Substitutions in an antibody Fv against UPF0125 protein NB231_01014

The surface that the binder covers on UPF0125 protein NB231_01014, from Gammaproteobacteria, is made of strands and their neighbouring loops. The strands offer a mixture of nonpolar and polar side chains, while the loops present a phenylalanine, a histidine and several charged residues.

The target sequence is: MDHEPDPICVEVAYATADEQIILSMQARSGITVAEAIRRSGIQQRFPEIDLARQKVGIFSRPAELTQRLRHKDRVEIYRPLLADPKEMRRRRAARTGAAGRASSARR

The starting Fv is: VH: EVQLVESGGGLMRPGGSLKLSCAASGFTFKNYRMSWVRQTPEKRLEWVAYIFSNGKFAYYADTEKGRFTISRDNAKNTLYLQLSSLKIEDTAMYYCVREPKSPDDQYYWGQGTSVTVSS VL: DIKMTQSPSSMYASLGERVTFTCKASQDIEDFLSWFQQRPGKSPKTLIYRADNLADGVPSRFSGSGSGQDYSLTISSLEYEDMGVYFCLQDYGKTDTFGGGTKLELK

Structure prediction before any mutation:
Amino acid sequence: MDHEPDPICVEVAYATADEQIILSMQARSGITVAEAIRRSGIQQRFPEIDLARQKVGIFSRPAELTQRLRHKDRVEIYRPLLADPKEMRRRRAARTGAAGRASSARR
Amino acid sequence: EVQLVESGGGLMRPGGSLKLSCAASGFTFKNYRMSWVRQTPEKRLEWVAYIFSNGKFAYYADTEKGRFTISRDNAKNTLYLQLSSLKIEDTAMYYCVREPKSPDDQYYWGQGTSVTVSS
Amino acid sequence: DIKMTQSPSSMYASLGERVTFTCKASQDIEDFLSWFQQRPGKSPKTLIYRADNLADGVPSRFSGSGSGQDYSLTISSLEYEDMGVYFCLQDYGKTDTFGGGTKLELK
């Protein structure tokens, strides 16, 4: 019974302003971050999750969606970056004496 | 301020059953994987089982051979270990342990509850 | 299961002496190793986590080192309160494994 490629157990966590939710699942060895997120059910519970906009991590370290998971790993989905104070100031109408500020793609 | 307080140990005969409890406080219990570790009279430490934070998945040491069941009640901040079909070699101090949730976290140990199995 | 071989099994040392304990894993455990101290009559206490990180409240005379399969715990200058048994633990695999312990006694 335990001689098949043993399944691993992983967790997928997401935090809102009010609570942190941690879901757990068993999966094949080699499951990726993206696959674990999709299979966990977290996206159905939180439809606002958009992996094109949100960073993810394993144990509080940034991770790629293609990264493979190990037993006991906790995938963390970070809230999206809504605004960057530096980007909010891209309009430099009263800028000062700095030369050459023609940047066209700061977001 | 992490506190883990075990209870339910005692003197048992072989073949008996016993349920250990661990009351947890000082942290968000539902966010942590929890384990039981025992220390034999020879002072060796043996991992017994751990259970994932939502209580749905658990892993056990082979030495207990399916005689023990780890469980948790996240509403009561309590970890359990059901010991069944007790043997003399199950005599040990049983510790409740909070496992790290990240590489920057550490193990925390309770004070233990004693289980003695003798005929 | 990953076997942890801890040595020496016991040792005598004098106050102020530098002492080192070792743990060898039967495979690469990628720094998933903790060190614990158990003083006489007390429960174990975490000294080191993730191979070389000092736990909260542990004196700086303790340090961990190593990687791969070979790990060490060092006490730079032995104090009376350091008497007890020292254990290592790997939590890399699905099953956790302790070393057999090193008993430290004063001369």
């Amino acid at each position: 019974m335990d001689h098949e490629p043993d399944p691993i157990c992983v967790e997928v966590a997401y935090a809102t302003a009010d609570e942190q939710i941690i879901l757990s699942m068993q999966a094949r060895s080699g499951i990726t971050v993206a696959e674990a997120i999709r299979r966990s059910g977290i996206q159905q519970r939180f439809p606002e999750i958009d992996l094109a906009r949100q960073k993810v991590g394993i144990f509080s370290r940034p991770a790629e969606l293609t990264q493979r998971l190990r037993h006991k790993d906790r995938v963390e989905i970070y809230r999206p970056l809504l605004a960057d104070p530096k980007e909010m100031r891209r309009r430099r109408a009263a800028r000062t004496g700095a030369a050459g500020r023609a940047s066209s793609a700061r977001r | 301020e992490v506190q883990l307080v075990e209870s339910g140990g005692g003197l048992m005969r072989p073949g008996g059953s016993l349920k250990l409890s661990c009351a947890a406080s000082g942290f968000t219990f539902k966010n942590y994987r929890m384990s039981w570790v025992r220390q034999t009279p020879e002072k060796r430490l043996e991992w017994v089982a751990y259970i994932f934070s939502n209580g749905k998945f658990a892993y056990y040491a082979d030495t207990e051979k399916g005689r023990f069941t780890i469980s948790r009640d996240n509403a009561k901040n309590t970890l359990y270990l059901q010991l069944s079909s007790l043997k003399i070699e199950d005599t040990a101090m049983y510790y409740c342990v909070r496992e790290p949730k990240s590489p920057d976290d550490q193990y925390y140990w309770g004070q233990g509850t004693s289980v003695t199995v003798s005929s | 299961d990953i076997k942890m071989t801890q040595s020496p099994s016991s040792m005598y040392a004098s106050l102020g002496e530098r002492v080192t304990f070792t743990c060898k894993a039967s495979q690469d455990i990628e720094d998933f190793l903790s060190w614990f101290q158990q003083r006489p009559g007390k429960s174990p206490k975490t000294l080191i986590y993730r191979a070389d990180n000092l736990a909260d409240g542990v004196p700086s005379r303790f340090s961990g080192s190593g990687s791969g399969q070979d790990y060490s715990l060092t006490i730079s200058s032995l104090e009376y309160e350091d008497m007890g048994v020292y254990f290592c633990l790997q939590d890399y695999g699905k099953t956790d494994t302790f070393g057999g312990g090193t008993k430290l006694e004063l001369k």

Binder residues carry H: for the heavy chain or L: for the light chain, and residues without a prefix belong to the target. Numbering is sequential along each chain. All structures and outcomes here are a model's predictions, plausible but untested by experiment.

1. Is predicted binding gained or reduced with H:Arg33Glu? Reduced, and greatly. In the starting design this CDR-H1 arginine lies against Lys72, putting like charges close together. Glutamate might seem the natural partner for that lysine, yet the variant has no reliable placement on the target. The packing of the long arginine side chain may be worth more than the repulsion costs. The starting design remains the running best.

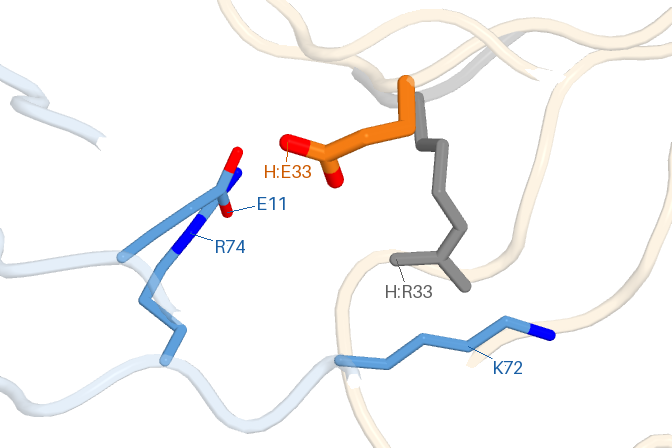
H:Arg33Glu is overlaid on the starting pose, with the old side chain in gray, the new one in orange, and target residues Glu11, Lys72 and Arg74 in blue. In every panel, a dashed line is a polar contact in that particular model; the text follows the consensus of the predictions, so the two can differ.

2. After H:Lys30Arg, is the binder expected to attach better than before? No, about as before. The CDR-H1 lysine only grazes Gln20, whereas arginine forms a hydrogen bond to that residue's backbone. Such a bond may gain little over the bonds both partners could make with water. Lysine stays.

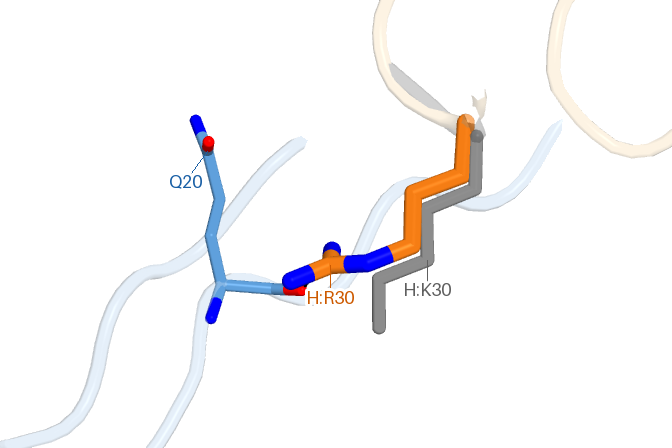
H:Lys30Arg is shown beside target Gln20.

3. Is modelled binding enhanced by H:Tyr50Phe? No, it is sharply diminished. This CDR-H2 tyrosine hydrogen-bonds to His71 and rests against Lys72. Phenylalanine keeps the ring and removes only the hydroxyl, yet the model can no longer place the binder with confidence. That suggests the hydroxyl and its bond to His71 matter, and tyrosine is retained.

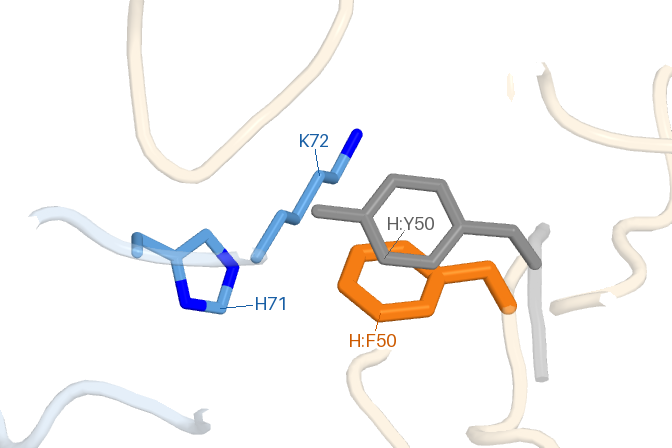
H:Tyr50Phe is shown with target His71 and Lys72.

4. Does L:Lys94Asp help predicted binding, hurt it, or leave it alone? It hurts badly. The CDR-L3 lysine hydrogen-bonds to the backbone of Asp6 and Pro7 and lies against Ile8 and His71. With aspartate, no dependable bound arrangement emerges. A likely reason is that a negative charge is unwelcome beside backbone carbonyls, the acidic Asp6 and the nonpolar Ile8. The substitution is dropped.

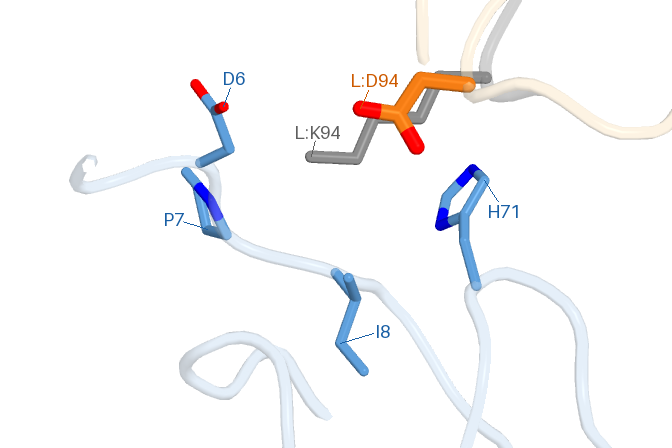
L:Lys94Asp is shown among target Asp6, Pro7, Ile8 and His71.

5. Does H:Tyr50Asp leave computed binding better or worse than in the running best? Far worse. Aspartate could in principle pair with Lys72, but it lacks the ring that rests on that lysine and is probably too short to reach His71 from this CDR-H2 position. The binder's placement becomes uncertain, so a complementary charge appears to be no substitute for tyrosine's contacts. The starting design stands.

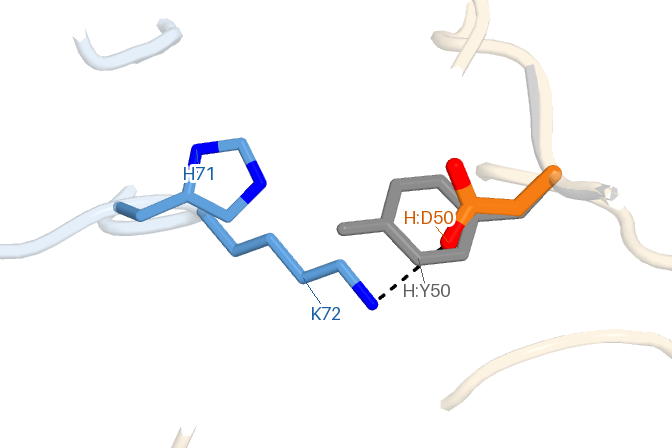
H:Tyr50Asp is shown near target His71 and Lys72.

6. Is predicted binding gained or reduced with L:Tyr92Gln? Neither; it is essentially unchanged. The CDR-L3 tyrosine leans on Arg70, which glutamine scarcely reaches. An aromatic ring can pair well with arginine, but this particular contact seems to contribute little. With nothing gained, tyrosine stays.

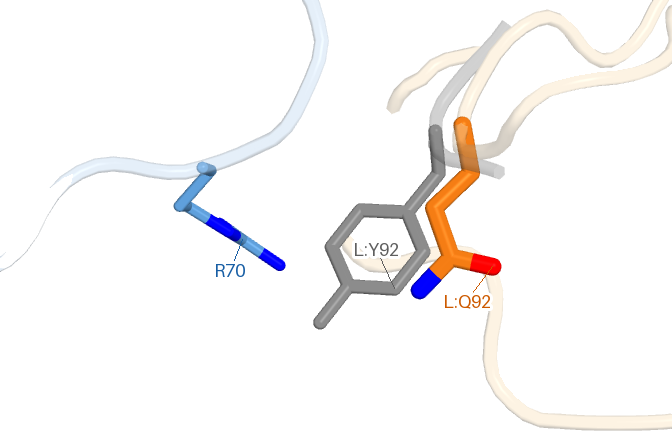
L:Tyr92Gln is shown beside target Arg70.

7. After H:Asn31Ser, is the binder expected to attach better than before? Yes, it is predicted to attach better. The CDR-H1 asparagine hydrogen-bonds to Gln20, touches Ile22 and bonds through its backbone to Arg74. In this variant, serine keeps only the backbone bond. The contacts do not explain the gain, although a smaller side chain may fit with less strain. H:Ser31 is carried forward in the new running best.

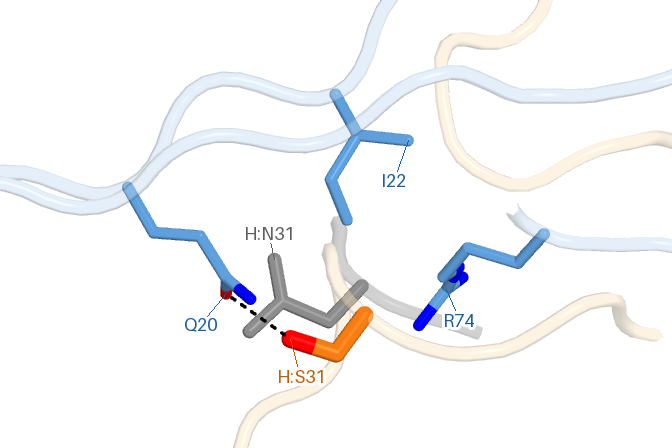
H:Asn31Ser is shown with target Gln20, Ile22 and Arg74.

8. Is modelled binding enhanced by H:Pro103Tyr? Yes, it is enhanced. Proline in CDR-H3 meets only Phe59, while tyrosine lies against both Phe59 and Arg61. Elsewhere, H:Ser102 loses its contact with Phe59, and L:Arg50 comes near the similarly charged Arg61. The broad ring, suited to both aromatic and arginine neighbours, presumably outweighs those costs. H:Tyr103 joins H:Ser31 in the running best.

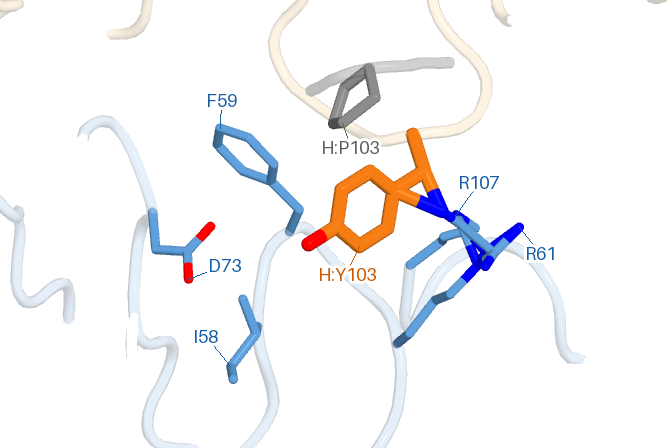
H:Pro103Tyr is shown with target Ile58, Phe59, Arg61, Asp73 and Arg107.

9. Does H:Lys101Glu help predicted binding, hurt it, or leave it alone? It is about neutral. The CDR-H3 lysine makes only glancing contact with Phe59 and Arg74, and glutamate forms a salt bridge with Arg74. Charged groups must shed water to pair, which may cancel the benefit here. The running best keeps its lysine.

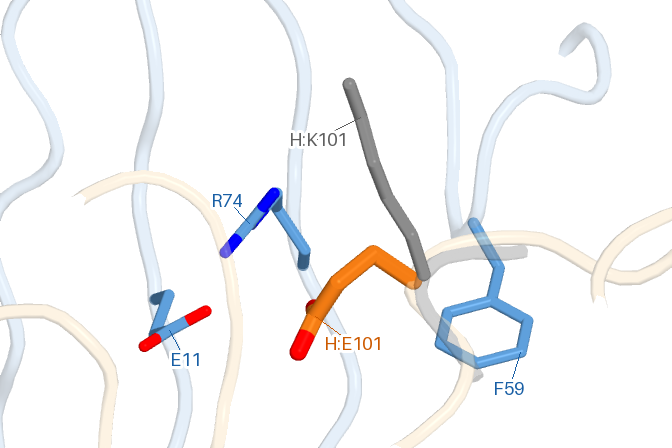
H:Lys101Glu is shown near target Glu11, Phe59 and Arg74.

10. Does H:Tyr103Gly leave computed binding better or worse than in the running best? Worse. Tyrosine's packing against Phe59 and Arg61 disappears, and glycine makes no lasting contact with the target. A hydrogen bond from H:Ser31 to Gln20, present in the running best by this stage, is lost as well. The result supports the idea that the ring itself is useful, though glycine may also loosen CDR-H3. Tyrosine stays.

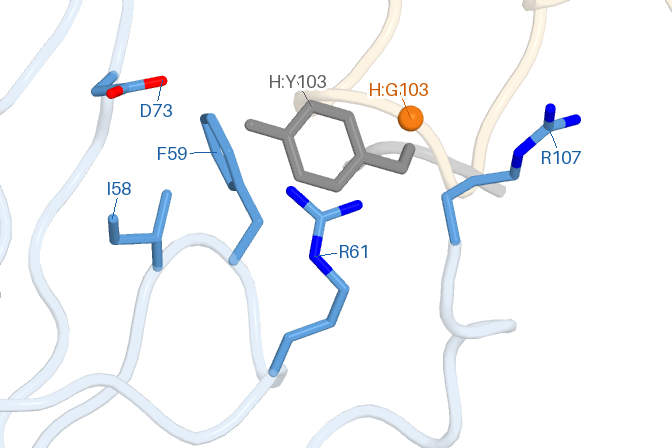
H:Tyr103Gly is shown with target Ile58, Phe59, Arg61, Asp73 and Arg107.

11. Is predicted binding gained or reduced with H:Tyr50Ile? Reduced. Isoleucine gives up the hydrogen bond to His71 and only brushes Lys72, and its CDR-H2 neighbour H:Phe52 also loses contact with His71. Meanwhile H:Arg33 moves away from the charge of Lys72, bonds to that residue's backbone, and settles against Glu11 in a salt bridge. These additions apparently fail to compensate. Like phenylalanine and aspartate, isoleucine cannot supply a ring and a hydroxyl together, and tyrosine is kept.

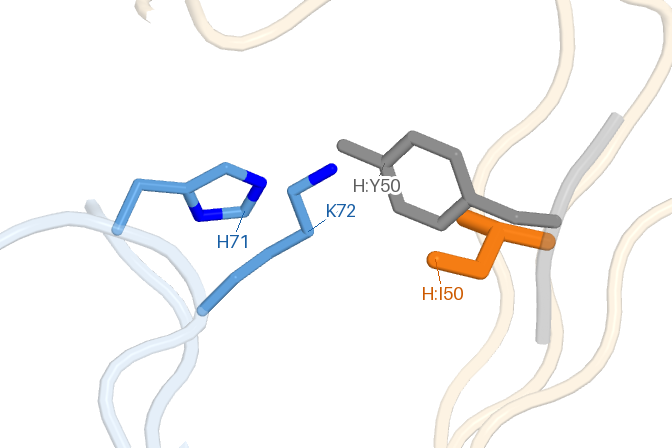
H:Tyr50Ile is shown beside target His71 and Lys72.

12. After L:Gly93Phe, is the binder expected to attach better than before? No, it is predicted to attach less well. The CDR-L3 glycine hardly meets His71 and Lys72, whereas phenylalanine packs against Ile8 and His71. The added contact does not account for the loss. Perhaps the loop needs a backbone shape that glycine permits, or accommodates the ring only with strain. Glycine remains.

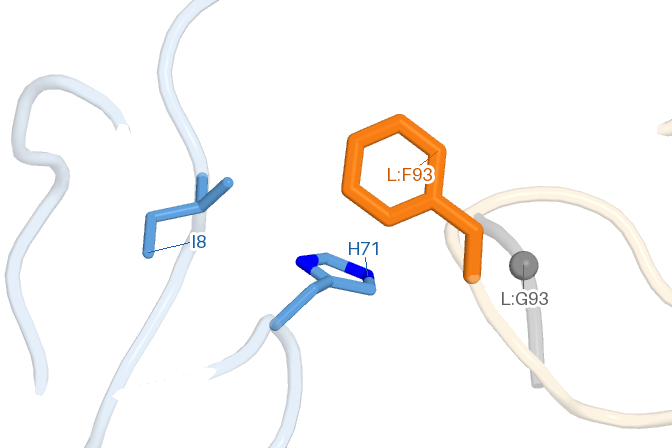
L:Gly93Phe is shown with target Ile8 and His71.

13. Is modelled binding enhanced by H:Phe57Gln? No, it is greatly diminished. This CDR-H2 phenylalanine spreads across the strand residues Cys9, Ser24, Met25 and Gln26, and glutamine retains only Cys9. A flexible polar side chain seems a poor replacement for a flat nonpolar ring over this patch. The running best keeps phenylalanine.

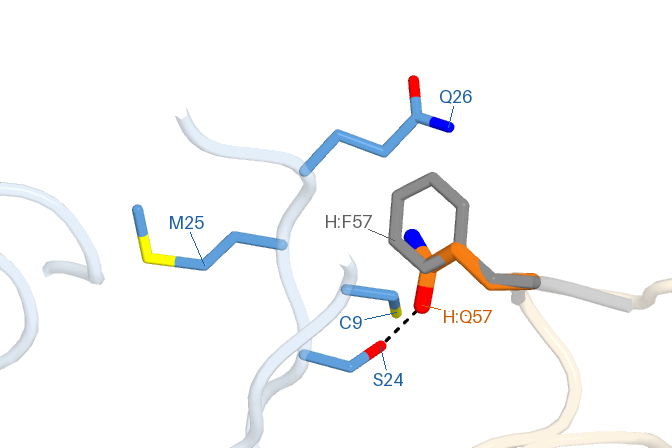
H:Phe57Gln is shown with target Cys9, Ser24, Met25 and Gln26.

14. Does L:Lys94Val help predicted binding, hurt it, or leave it alone? It is roughly neutral. Valine still touches His71, but gives up Ile8 and the hydrogen bonds to the backbone of Asp6 and Pro7. Elsewhere, H:Tyr59 gains a hydrogen bond to Gln26, which may offset some of the loss. Lysine's bonds thus seem dispensable, and the earlier result with aspartate more likely reflects the negative charge it brings to this part of CDR-L3. Valine is not carried forward.

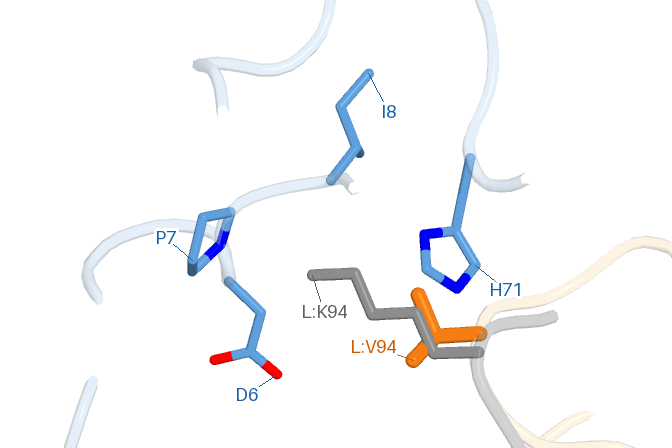
L:Lys94Val is shown among target Asp6, Pro7, Ile8 and His71.

15. Does H:Asn54Asp leave computed binding better or worse than in the running best? Better. The CDR-H2 asparagine hydrogen-bonds to Ser24. Aspartate keeps that bond, adds one to the Ser24 backbone, and nestles against Leu23 and Ser24, while neighbouring H:Ser53 gains a hydrogen bond to Arg74. The carboxylate is similar in size to the amide but accepts hydrogen bonds at both oxygens, which probably suits this strand. H:Asp54 enters the running best.

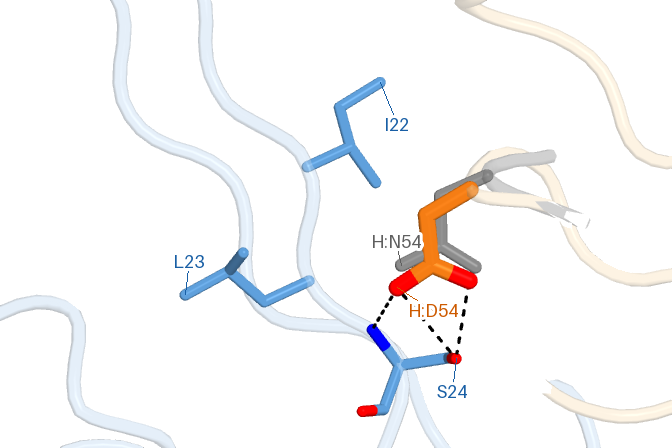
H:Asn54Asp is shown beside target Ile22, Leu23 and Ser24.

The best design overall combines H:Asn31Ser, H:Pro103Tyr and H:Asn54Asp. It is predicted to bind far better than the starting Fv, and its interface is modelled with confidence.

Its sequence is: VH: EVQLVESGGGLMRPGGSLKLSCAASGFTFKSYRMSWVRQTPEKRLEWVAYIFSDGKFAYYADTEKGRFTISRDNAKNTLYLQLSSLKIEDTAMYYCVREPKSYDDQYYWGQGTSVTVSS VL: DIKMTQSPSSMYASLGERVTFTCKASQDIEDFLSWFQQRPGKSPKTLIYRADNLADGVPSRFSGSGSGQDYSLTISSLEYEDMGVYFCLQDYGKTDTFGGGTKLELK

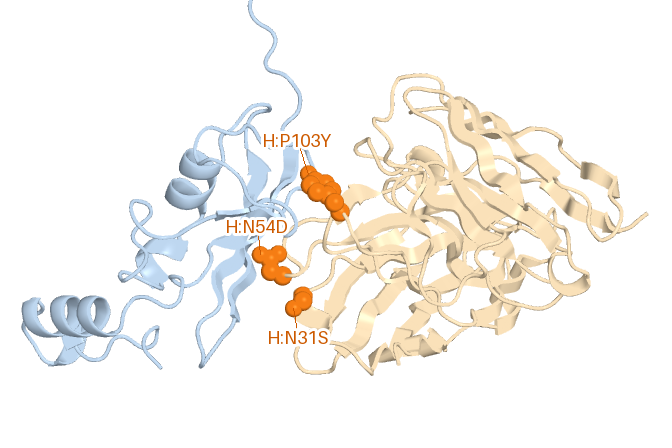
The whole final complex is shown with the target in pale blue, the binder in pale orange, and the side chains from H:Asn31Ser, H:Pro103Tyr and H:Asn54Asp as orange spheres.

What, then, does this target want from a binder? The predictions favor an interface carried by heavy-chain aromatics. H:Tyr50 supplies a ring and hydroxyl for Lys72 and His71, and H:Phe57 covers the strands around Cys9 and Met25. In the final complex, H:Tyr103 lies against Ile58, Phe59 and Arg61 and hydrogen-bonds to Asp73. H:Phe52 and H:Tyr59 also contact Cys9 and His71, though no trial tests their contribution.

Around these rings, the predictions favor a small polar serine at H:31, a hydrogen-bond-accepting aspartate at H:54, and glycine over a bulky ring at L:93. There is some latitude at H:30, H:101 and L:92, and L:94 accepts lysine or valine. The final model has salt bridges from H:Asp104 to Arg61, L:Glu30 to Arg70 and L:Asp96 to Lys72, but the target's basic loops do not reward every added acid. The predictions favor avoiding acidic side chains at H:33, H:50 and L:94, and preserving the aromatic contacts even where a new charge pair looks attractive.